The target is a helix-turn-helix transcriptional regulator from Clostridia.

Target sequence: MYFYRIKELRKIRSLTQDEIATYLNISQNTYSNYENDVRKIPLPILIKLSRFYHVNLEYLLGLTDYSEPLPPE

Starting nanobody, numbered sequentially along the chain: QVQLQESGGGLVQAGGSLRLSCAASGNISSYFKLGWYRQAPGKEREFVASIILGDTTAYADSVKGRFTISRDNAKNTVYLQMNSLKPEDTAVYYCAVAVYRRGNPLAVDEYWGQGTQVTVSS

This is the structural model for those sequences.
């Protein structure tokens, strides 16, 4: 499953792959493989990305166009 | 509109140190990204270091362990401490910031300084 919004969000935030990889505590090469669908993205990484971009997880996965985070419990 | 003014560049011997400063006209504590980039003659501008919201610092592999990015929110100033300088570090260094875009909060707008020359002699 290709999560196209991950690359889209990085580009519109003007971030390098190195910057995102550092936030995720992974190598730039590993991040590139995730972003280009060479390797499956682990769920913990997807959750970190949704928090970093301040979007809900379903938006990040392309399941909705509603981007705002869910309210806290 | 953000205005950025770099200072602290100059000529230094290999192995030496320099500290670059970037004074911003706005409130840097609210910016999404604070960053340093460089451009050597005949090369594309490349990423050097950044601070991203939440104080995440990132560095290019070529400068890790030698350069340190920091900020002083009270002075609205971003710093780049450059140690163990090499001739390969010779470039124009640019300060840049990214601010959340008005009207599209998922995106940012970038603002750039004029650059400061760093020359490292062998």

All structures here are predicted, and every binding outcome is computed from them rather than measured.

## Trial 1: binder positions 33 and 107

Computationally, the binder carrying p.Lys33Arg and p.Ala107Arg binds less favorably than the starting design, which remains the running best. Lys33, in CDR1, forms a salt bridge with target Glu19 and a hydrogen bond to the backbone of target Ser14, while Ala107, in CDR3, rests against target Ile12. The variant cannot be placed reliably. Arginine preserves the charge at 33, but may be too bulky at either site.

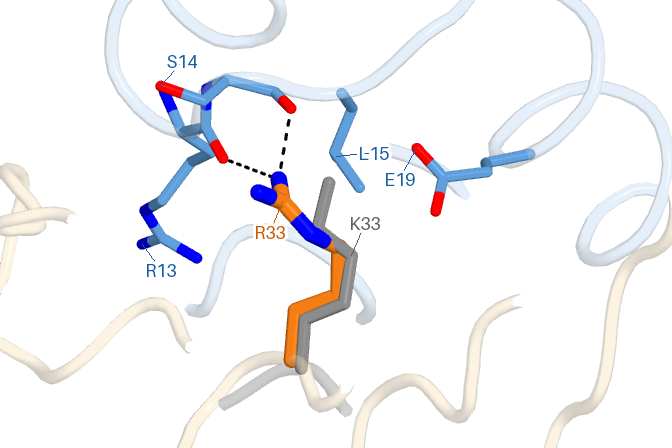
Binder p.Lys33Arg, with the old side chain gray, the new one orange and target Arg13, Ser14, Leu15 and Glu19 blue. Dashes in these pictures mark polar contacts in a single prediction; some don't hold up in repeat predictions, and the text doesn't count them.

## Trial 2: binder position 33

For the binder in complex with the target, p.Lys33Ser is predicted to reduce affinity. No dependable binding geometry emerges. Serine is short and uncharged, so the likely cost is the loss of the lysine's salt bridge to target Glu19 and its reach to target Ser14.

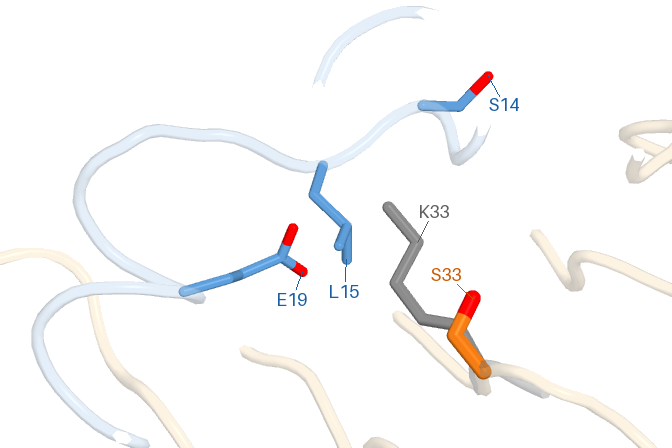
Binder p.Lys33Ser laid onto the earlier pose, with target Ser14, Leu15 and Glu19.

## Trial 3: binder positions 52 and 100

Swapping in p.Ile52Phe and p.Tyr100Phe is expected to give a stronger binder, and both enter the running best. In CDR2, Ile52 contacts target Leu15, Glu19 and Phe52. The new ring keeps the hydrophobic partners, which may suit its broader surface, but leaves target Glu19. Position 100, in CDR3, only grazes target Arg13 before and after.

Elsewhere, binder Lys33 meets target Leu15 and binder Tyr37 gains a hydrogen bond to target Glu19, while binder Phe47 and Ala58 lose target Thr16 and Glu19, respectively. Neither replacement can be credited alone.

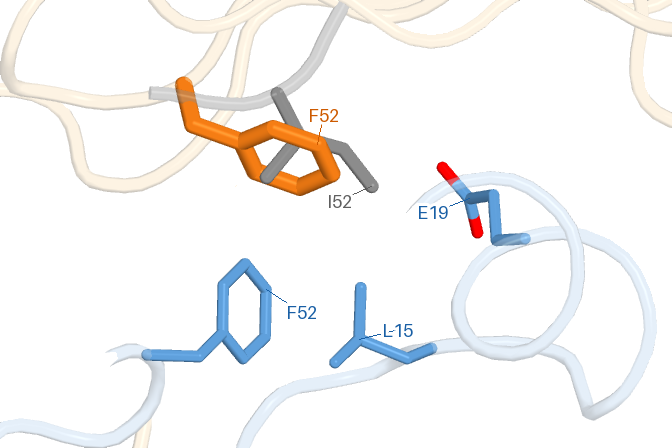
Binder p.Ile52Phe, with target Leu15, Glu19 and Phe52.

## Trial 4: binder positions 106 and 110

With p.Leu106Tyr and p.Glu110Arg in place, the binder is predicted to bind far worse than the running best. In CDR3, Leu106 lies against target Tyr59 and Ser67, and its backbone hydrogen-bonds to target Arg13. Binder Glu110 contacts target Ser14. The variant's placement is uncertain, leaving crowding at 106 and charge reversal at 110 as possible causes.

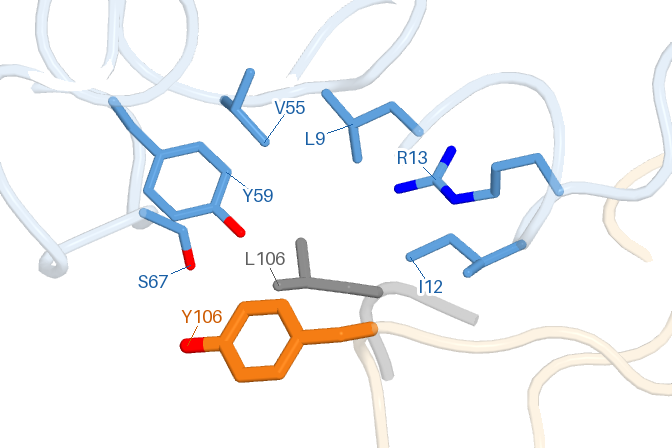
Binder p.Leu106Tyr laid onto the earlier pose, with target Leu9, Arg13, Tyr59 and Ser67.

## Trial 5: binder position 50

Computationally, the binder carrying p.Ser50Tyr binds far less favorably than the running best. Ser50, in CDR2, hydrogen-bonds to target Glu19, whereas the variant yields no trustworthy complex. Tyrosine also offers a hydroxyl, but on a large ring that probably cannot fit where serine sits.

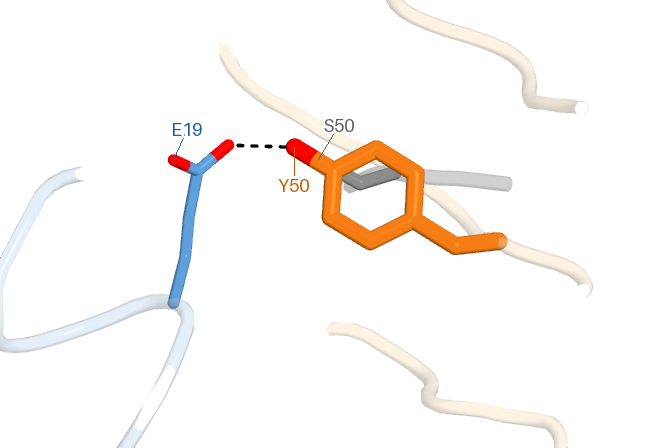
Binder p.Ser50Tyr, with target Glu19.

## Trial 6: binder positions 33 and 107

In the modelled complex, p.Lys33His with p.Ala107Val sharply reduces affinity. Binder Lys33 engages target Ser14, Leu15 and Glu19, and binder Ala107 touches target Ile12, but the new contacts cannot be assigned. Histidine is shorter than lysine and mostly neutral, so it probably forfeits the salt bridge. The branched valine may add crowding.

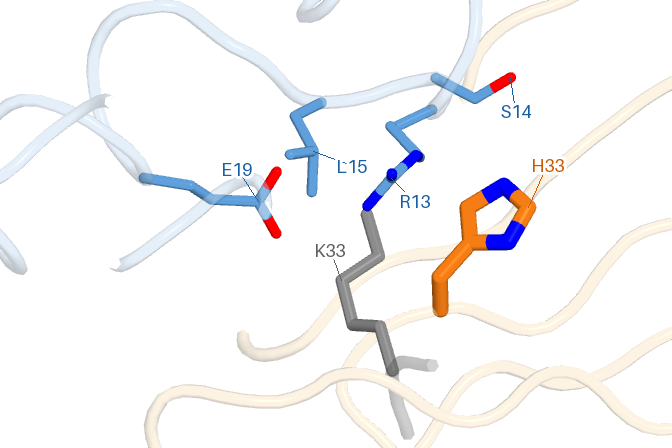
Binder p.Lys33His, with target Arg13, Ser14, Leu15 and Glu19.

## Trial 7: binder positions 32 and 52

Swapping in p.Phe32Leu and p.Phe52Trp is expected to leave a much weaker binder. Both original rings lie against target Leu15 and Phe52, and binder Phe32, in CDR1, also meets target Arg13. The variant has no reliable orientation. Shrinking one side chain while enlarging the other may spoil their joint fit over this hydrophobic patch.

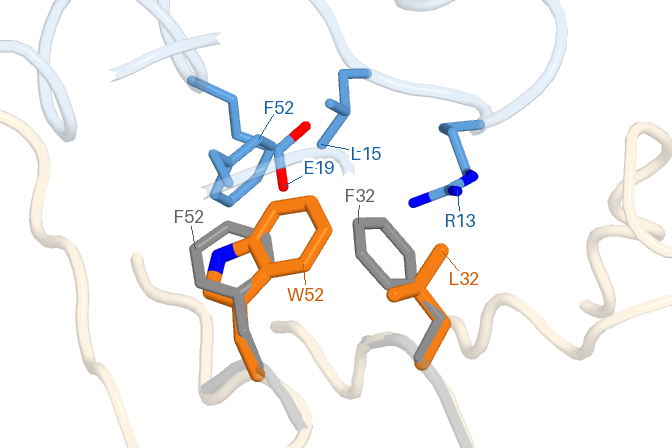
Binder p.Phe32Leu and p.Phe52Trp laid onto the earlier pose, with target Arg13, Leu15, Glu19 and Phe52.

## Trial 8: binder positions 52 and 106

With p.Phe52Ile and p.Leu106Asn in place, predicted binding is far worse, and the complex is poorly defined. The first replacement restores the starting isoleucine in place of the ring facing target Leu15 and Phe52. The second puts a polar amide where leucine meets target Tyr59 and Ser67. Lost hydrophobic contact at either site could explain the decline.

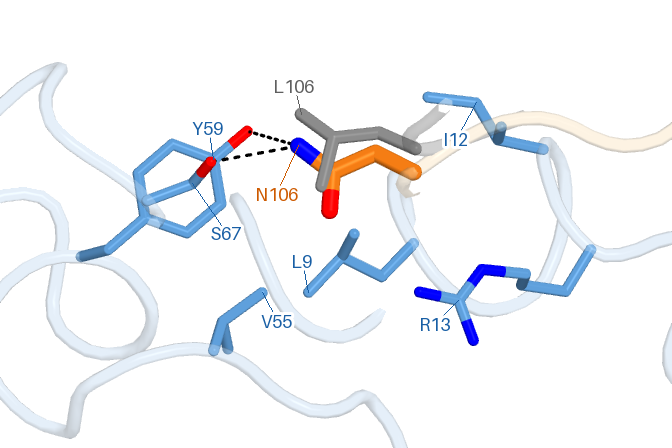
Binder p.Leu106Asn, with target Leu9, Arg13, Tyr59 and Ser67.

## Trial 9: binder positions 58 and 110

Computationally, the binder carrying p.Ala58Val and p.Glu110Asp binds more favorably than the running best, and both replacements are carried forward. In CDR2, Val58 keeps the alanine's contact with target Thr22 and also reaches target Tyr23. Binder Asp110 hydrogen-bonds to target Ser14, which the glutamate only touches in the preceding design. Added nonpolar surface, a better-placed carboxylate or both may be responsible.

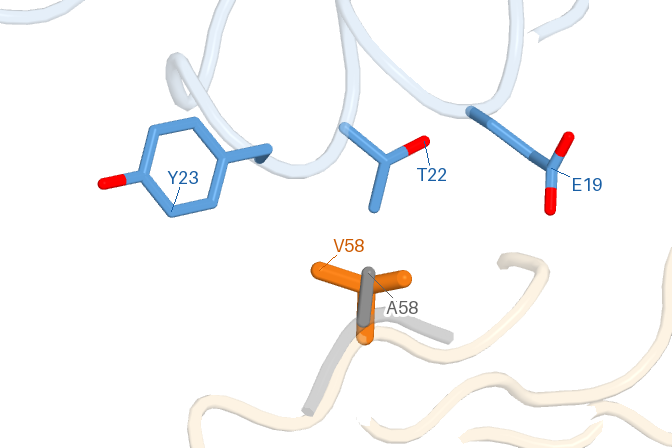
Binder p.Ala58Val, with target Glu19, Thr22 and Tyr23.

## Trial 10: binder positions 33 and 106

For the complex, p.Lys33Leu with p.Leu106Phe is predicted to be a strongly affinity-reducing change. No credible arrangement is obtained, so the reasons are inferred. Leucine cannot reproduce the lysine's polar bonds to target Ser14 and Glu19, and a rigid ring at 106 may fit poorly beside target Arg13 and Ser67.

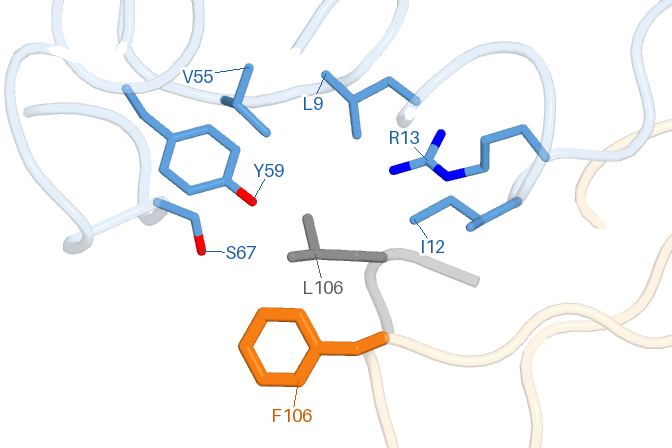
Binder p.Leu106Phe laid onto the earlier pose, with target Leu9, Arg13, Tyr59 and Ser67.

## Trial 11: binder positions 31 and 108

Swapping in p.Tyr31Phe and p.Val108Thr is expected to weaken binding. Position 31, in CDR1, has no consistent target contact in either form. In CDR3, Thr108 retains the valine's main-chain hydrogen bond with target Ile12 and its contact with target Arg13, and adds a hydrogen bond to the Ile12 backbone. These contacts do not explain the decline, and an extra hydrogen bond evidently guarantees no gain.

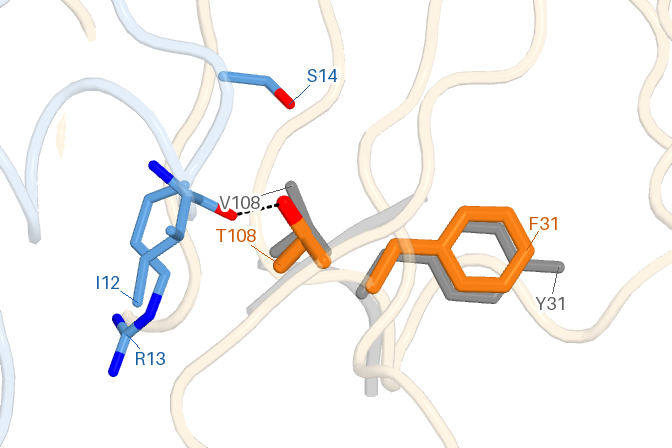
Binder p.Val108Thr and p.Tyr31Phe, with target Ile12, Arg13 and Ser14.

## Trial 12: binder positions 50 and 108

With p.Ser50Asn and p.Val108Tyr in place, the binder is predicted to bind far worse and cannot be positioned with confidence. Asparagine may fail to reproduce the serine's hydrogen bond to target Glu19. Tyrosine is much larger than valine and could disturb the close backbone pairing with target Ile12.

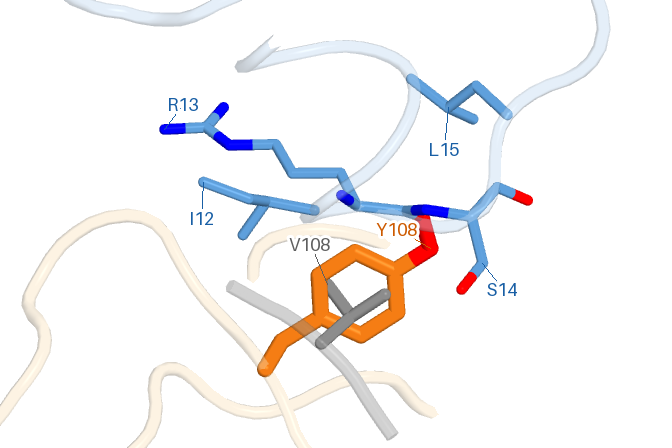
Binder p.Val108Tyr, with target Ile12, Arg13, Ser14 and Leu15.

## Trial 13: binder positions 106 and 107

Computationally, the binder carrying p.Leu106Tyr and p.Ala107Ile binds far less favorably than the running best. The original residues hold CDR3 against target Ile12, Arg13 and Ser67, while the variant's contacts remain unresolved. Both replacements add bulk, which suggests that this stretch has little room to spare.

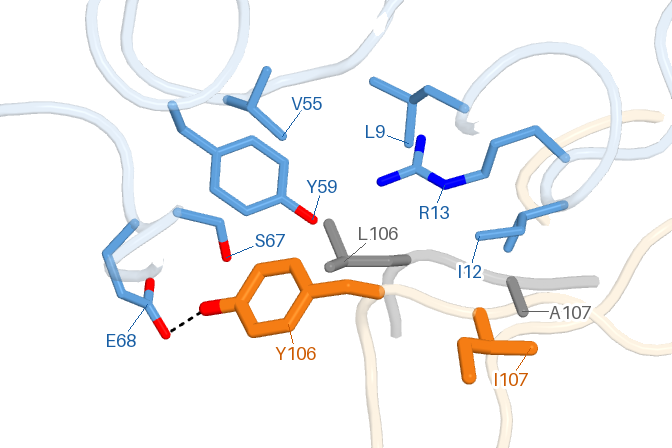
Binder p.Leu106Tyr and p.Ala107Ile, with target Ile12, Arg13, Tyr59 and Ser67.

## Trial 14: binder position 53

In the modelled complex, p.Leu53Gly greatly enhances affinity, and it joins the running best. Leu53, in CDR2, makes no persistent target contact, and glycine only brushes target Tyr23 and Phe52.

The surrounding contacts shift, however. Binder Phe52 and Val58 gain contact with target Glu19, and binder Thr56 with target Thr22. Binder Tyr37 loses its hydrogen bond to target Glu19, binder Phe47 leaves that same residue, and Val58 leaves target Tyr23. The benefit therefore seems indirect: removing the side chain, or freeing the backbone, may let CDR2 settle better against the target helix.

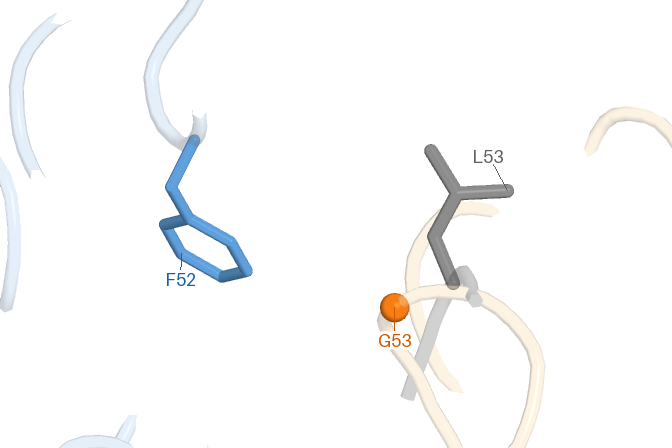
Binder p.Leu53Gly, with the old binder laid onto the new pose beside target Phe52.

## Trial 15: binder position 106

Swapping in p.Leu106Pro is expected to leave a weaker binder. Proline keeps the backbone hydrogen bond to target Arg13 but gives up the leucine's contacts with target Leu9, Tyr59 and Ser67. Binder Pro105 now meets target Leu9 and Tyr59, and binder Asn104 hydrogen-bonds to target Ser67, but these neighbors apparently compensate only in part.

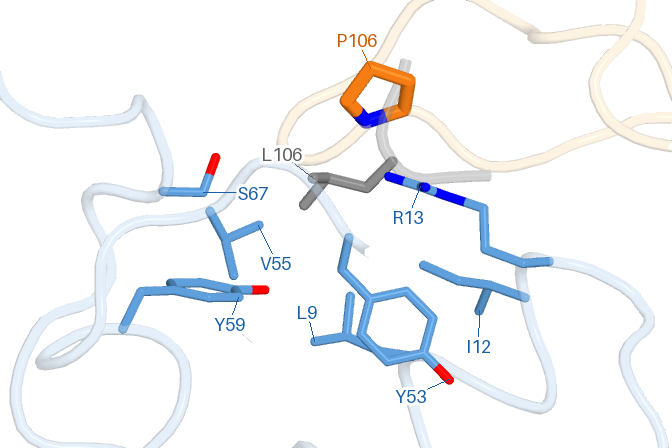
Binder p.Leu106Pro, with target Leu9, Arg13, Tyr59 and Ser67.

## Trial 16: binder positions 53 and 106

With p.Gly53Arg and p.Leu106Val in place, predicted binding is far worse. Binder Arg53 merely skims target His54. Binder Val106 keeps target Tyr59 and the backbone bond to target Arg13, but trades target Leu9 and Ser67 for Ile12.

The contacts lost on introducing glycine return, while binder Phe52 loses target Glu19 and Tyr23, and binder Thr56 loses target Thr22. This reversal suggests that position 53 influences how CDR2 sits, although the shorter valine may also contribute.

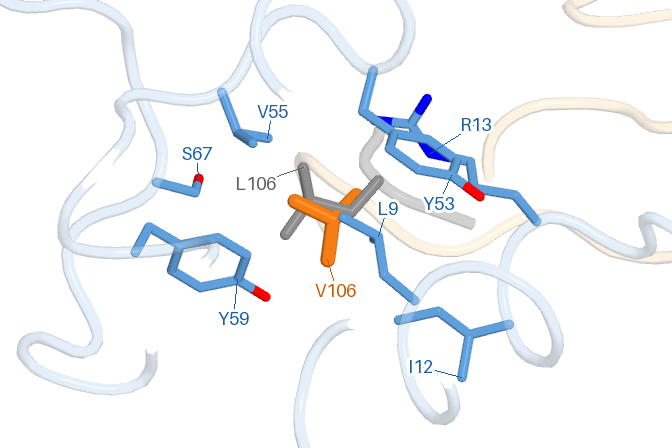
Binder p.Leu106Val, with target Leu9, Ile12, Arg13, Tyr59 and Ser67.

## Trial 17: binder positions 52 and 110

Computationally, the binder carrying p.Phe52Leu and p.Asp110Glu binds far less favorably than the running best. Binder Leu52 retains target Leu15 and Glu19 but loses target Tyr23 and Phe52, and binder Leu106 loses target Leu9. Glutamate at 110 still hydrogen-bonds to target Ser14. Lost aromatic packing is thus a plausible cause, though the replacements are not tested separately.

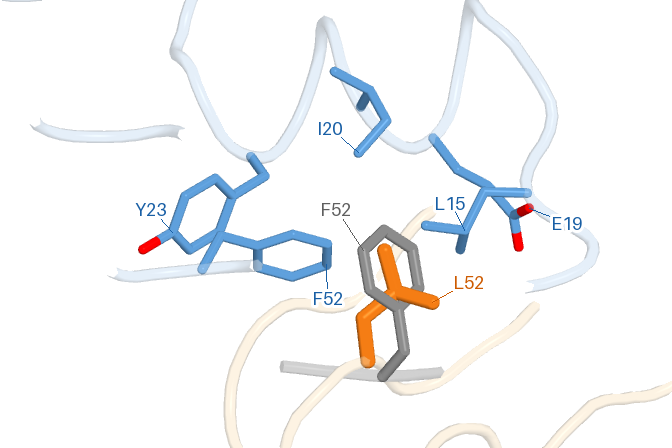
Binder p.Phe52Leu, with target Leu15, Glu19, Tyr23 and Phe52.

## Trial 18: binder position 57

For the complex, p.Thr57Ala is predicted to be roughly affinity-neutral, and the running best keeps threonine. Either residue at this CDR2 position makes only glancing contact with target Thr22, so the threonine's hydroxyl and methyl groups probably contribute little.

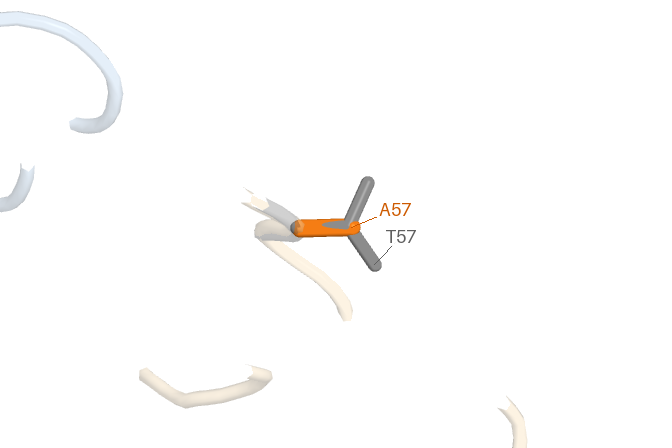
Binder p.Thr57Ala, with no target residue close enough to be drawn.

## Trial 19: binder position 32

Swapping in p.Phe32Ile is expected to leave a much weaker binder. Binder Phe32 spans target Arg13, Leu15 and Phe52, and no convincing complex is predicted with isoleucine. Hydrophobicity alone appears insufficient here, perhaps because a branched side chain cannot cover the same surface as a flat ring.

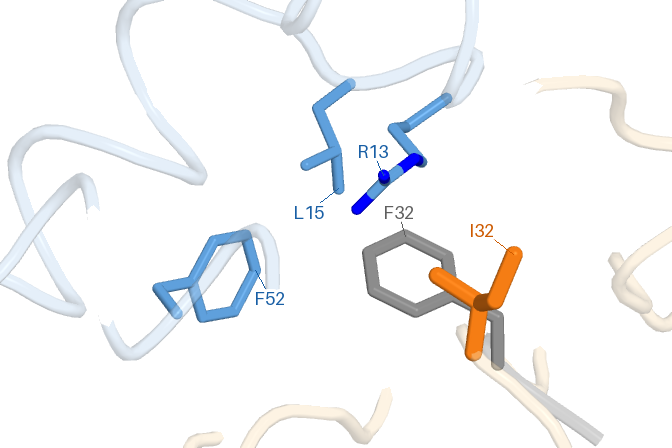
Binder p.Phe32Ile, with target Arg13, Leu15 and Phe52.

## The resulting design

The overall best design, reached in trial 14, carries p.Ile52Phe, p.Leu53Gly, p.Ala58Val, p.Tyr100Phe and p.Glu110Asp. It is predicted to bind far better than the starting nanobody, through a confidently modelled interface.

Final sequence: QVQLQESGGGLVQAGGSLRLSCAASGNISSYFKLGWYRQAPGKEREFVASIFGGDTTVYADSVKGRFTISRDNAKNTVYLQMNSLKPEDTAVYYCAVAVFRRGNPLAVDDYWGQGTQVTVSS

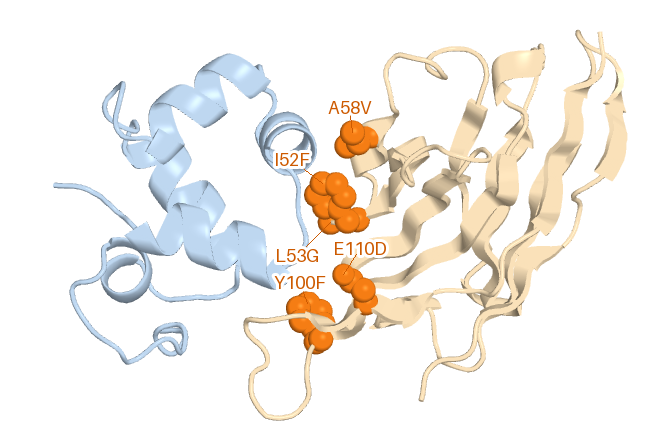
The final complex, with the target pale blue, the binder pale orange and side chains that differ from the start as orange spheres.

## What the target asks of a binder

The predictions favor phenylalanine at binder positions 32 and 52, covering target Leu15 and Phe52 and extending to target Arg13 and Tyr23. Beside this patch, target Glu19 is best served by a long, positive Lys33 and a small, hydrogen-bonding Ser50 on the binder. Glycine at binder position 53 gives the only gain traceable to a single replacement, probably by helping CDR2 to seat, with Thr56 and Val58 lying along the target helix around Thr22.

In CDR3, the predictions favor leucine at 106 against target Leu9, Tyr59 and Ser67, followed by compact, nonpolar Ala107 and Val108, in a stretch whose backbone bonds to target Ile12 and Arg13. Binder Phe100 meets target Arg13, and binder Asp110 bonds to target Ser14, although these choices, like those at 58, 107 and 108, rest on paired replacements.

The predictions argue against giving up binder Lys33, exchanging the rings at 32 or 52 for aliphatic side chains, or replacing Leu106. They also disfavor bulk at binder positions 50 and 53, and probably along 106 to 108, where a close fit appears to matter more than added surface.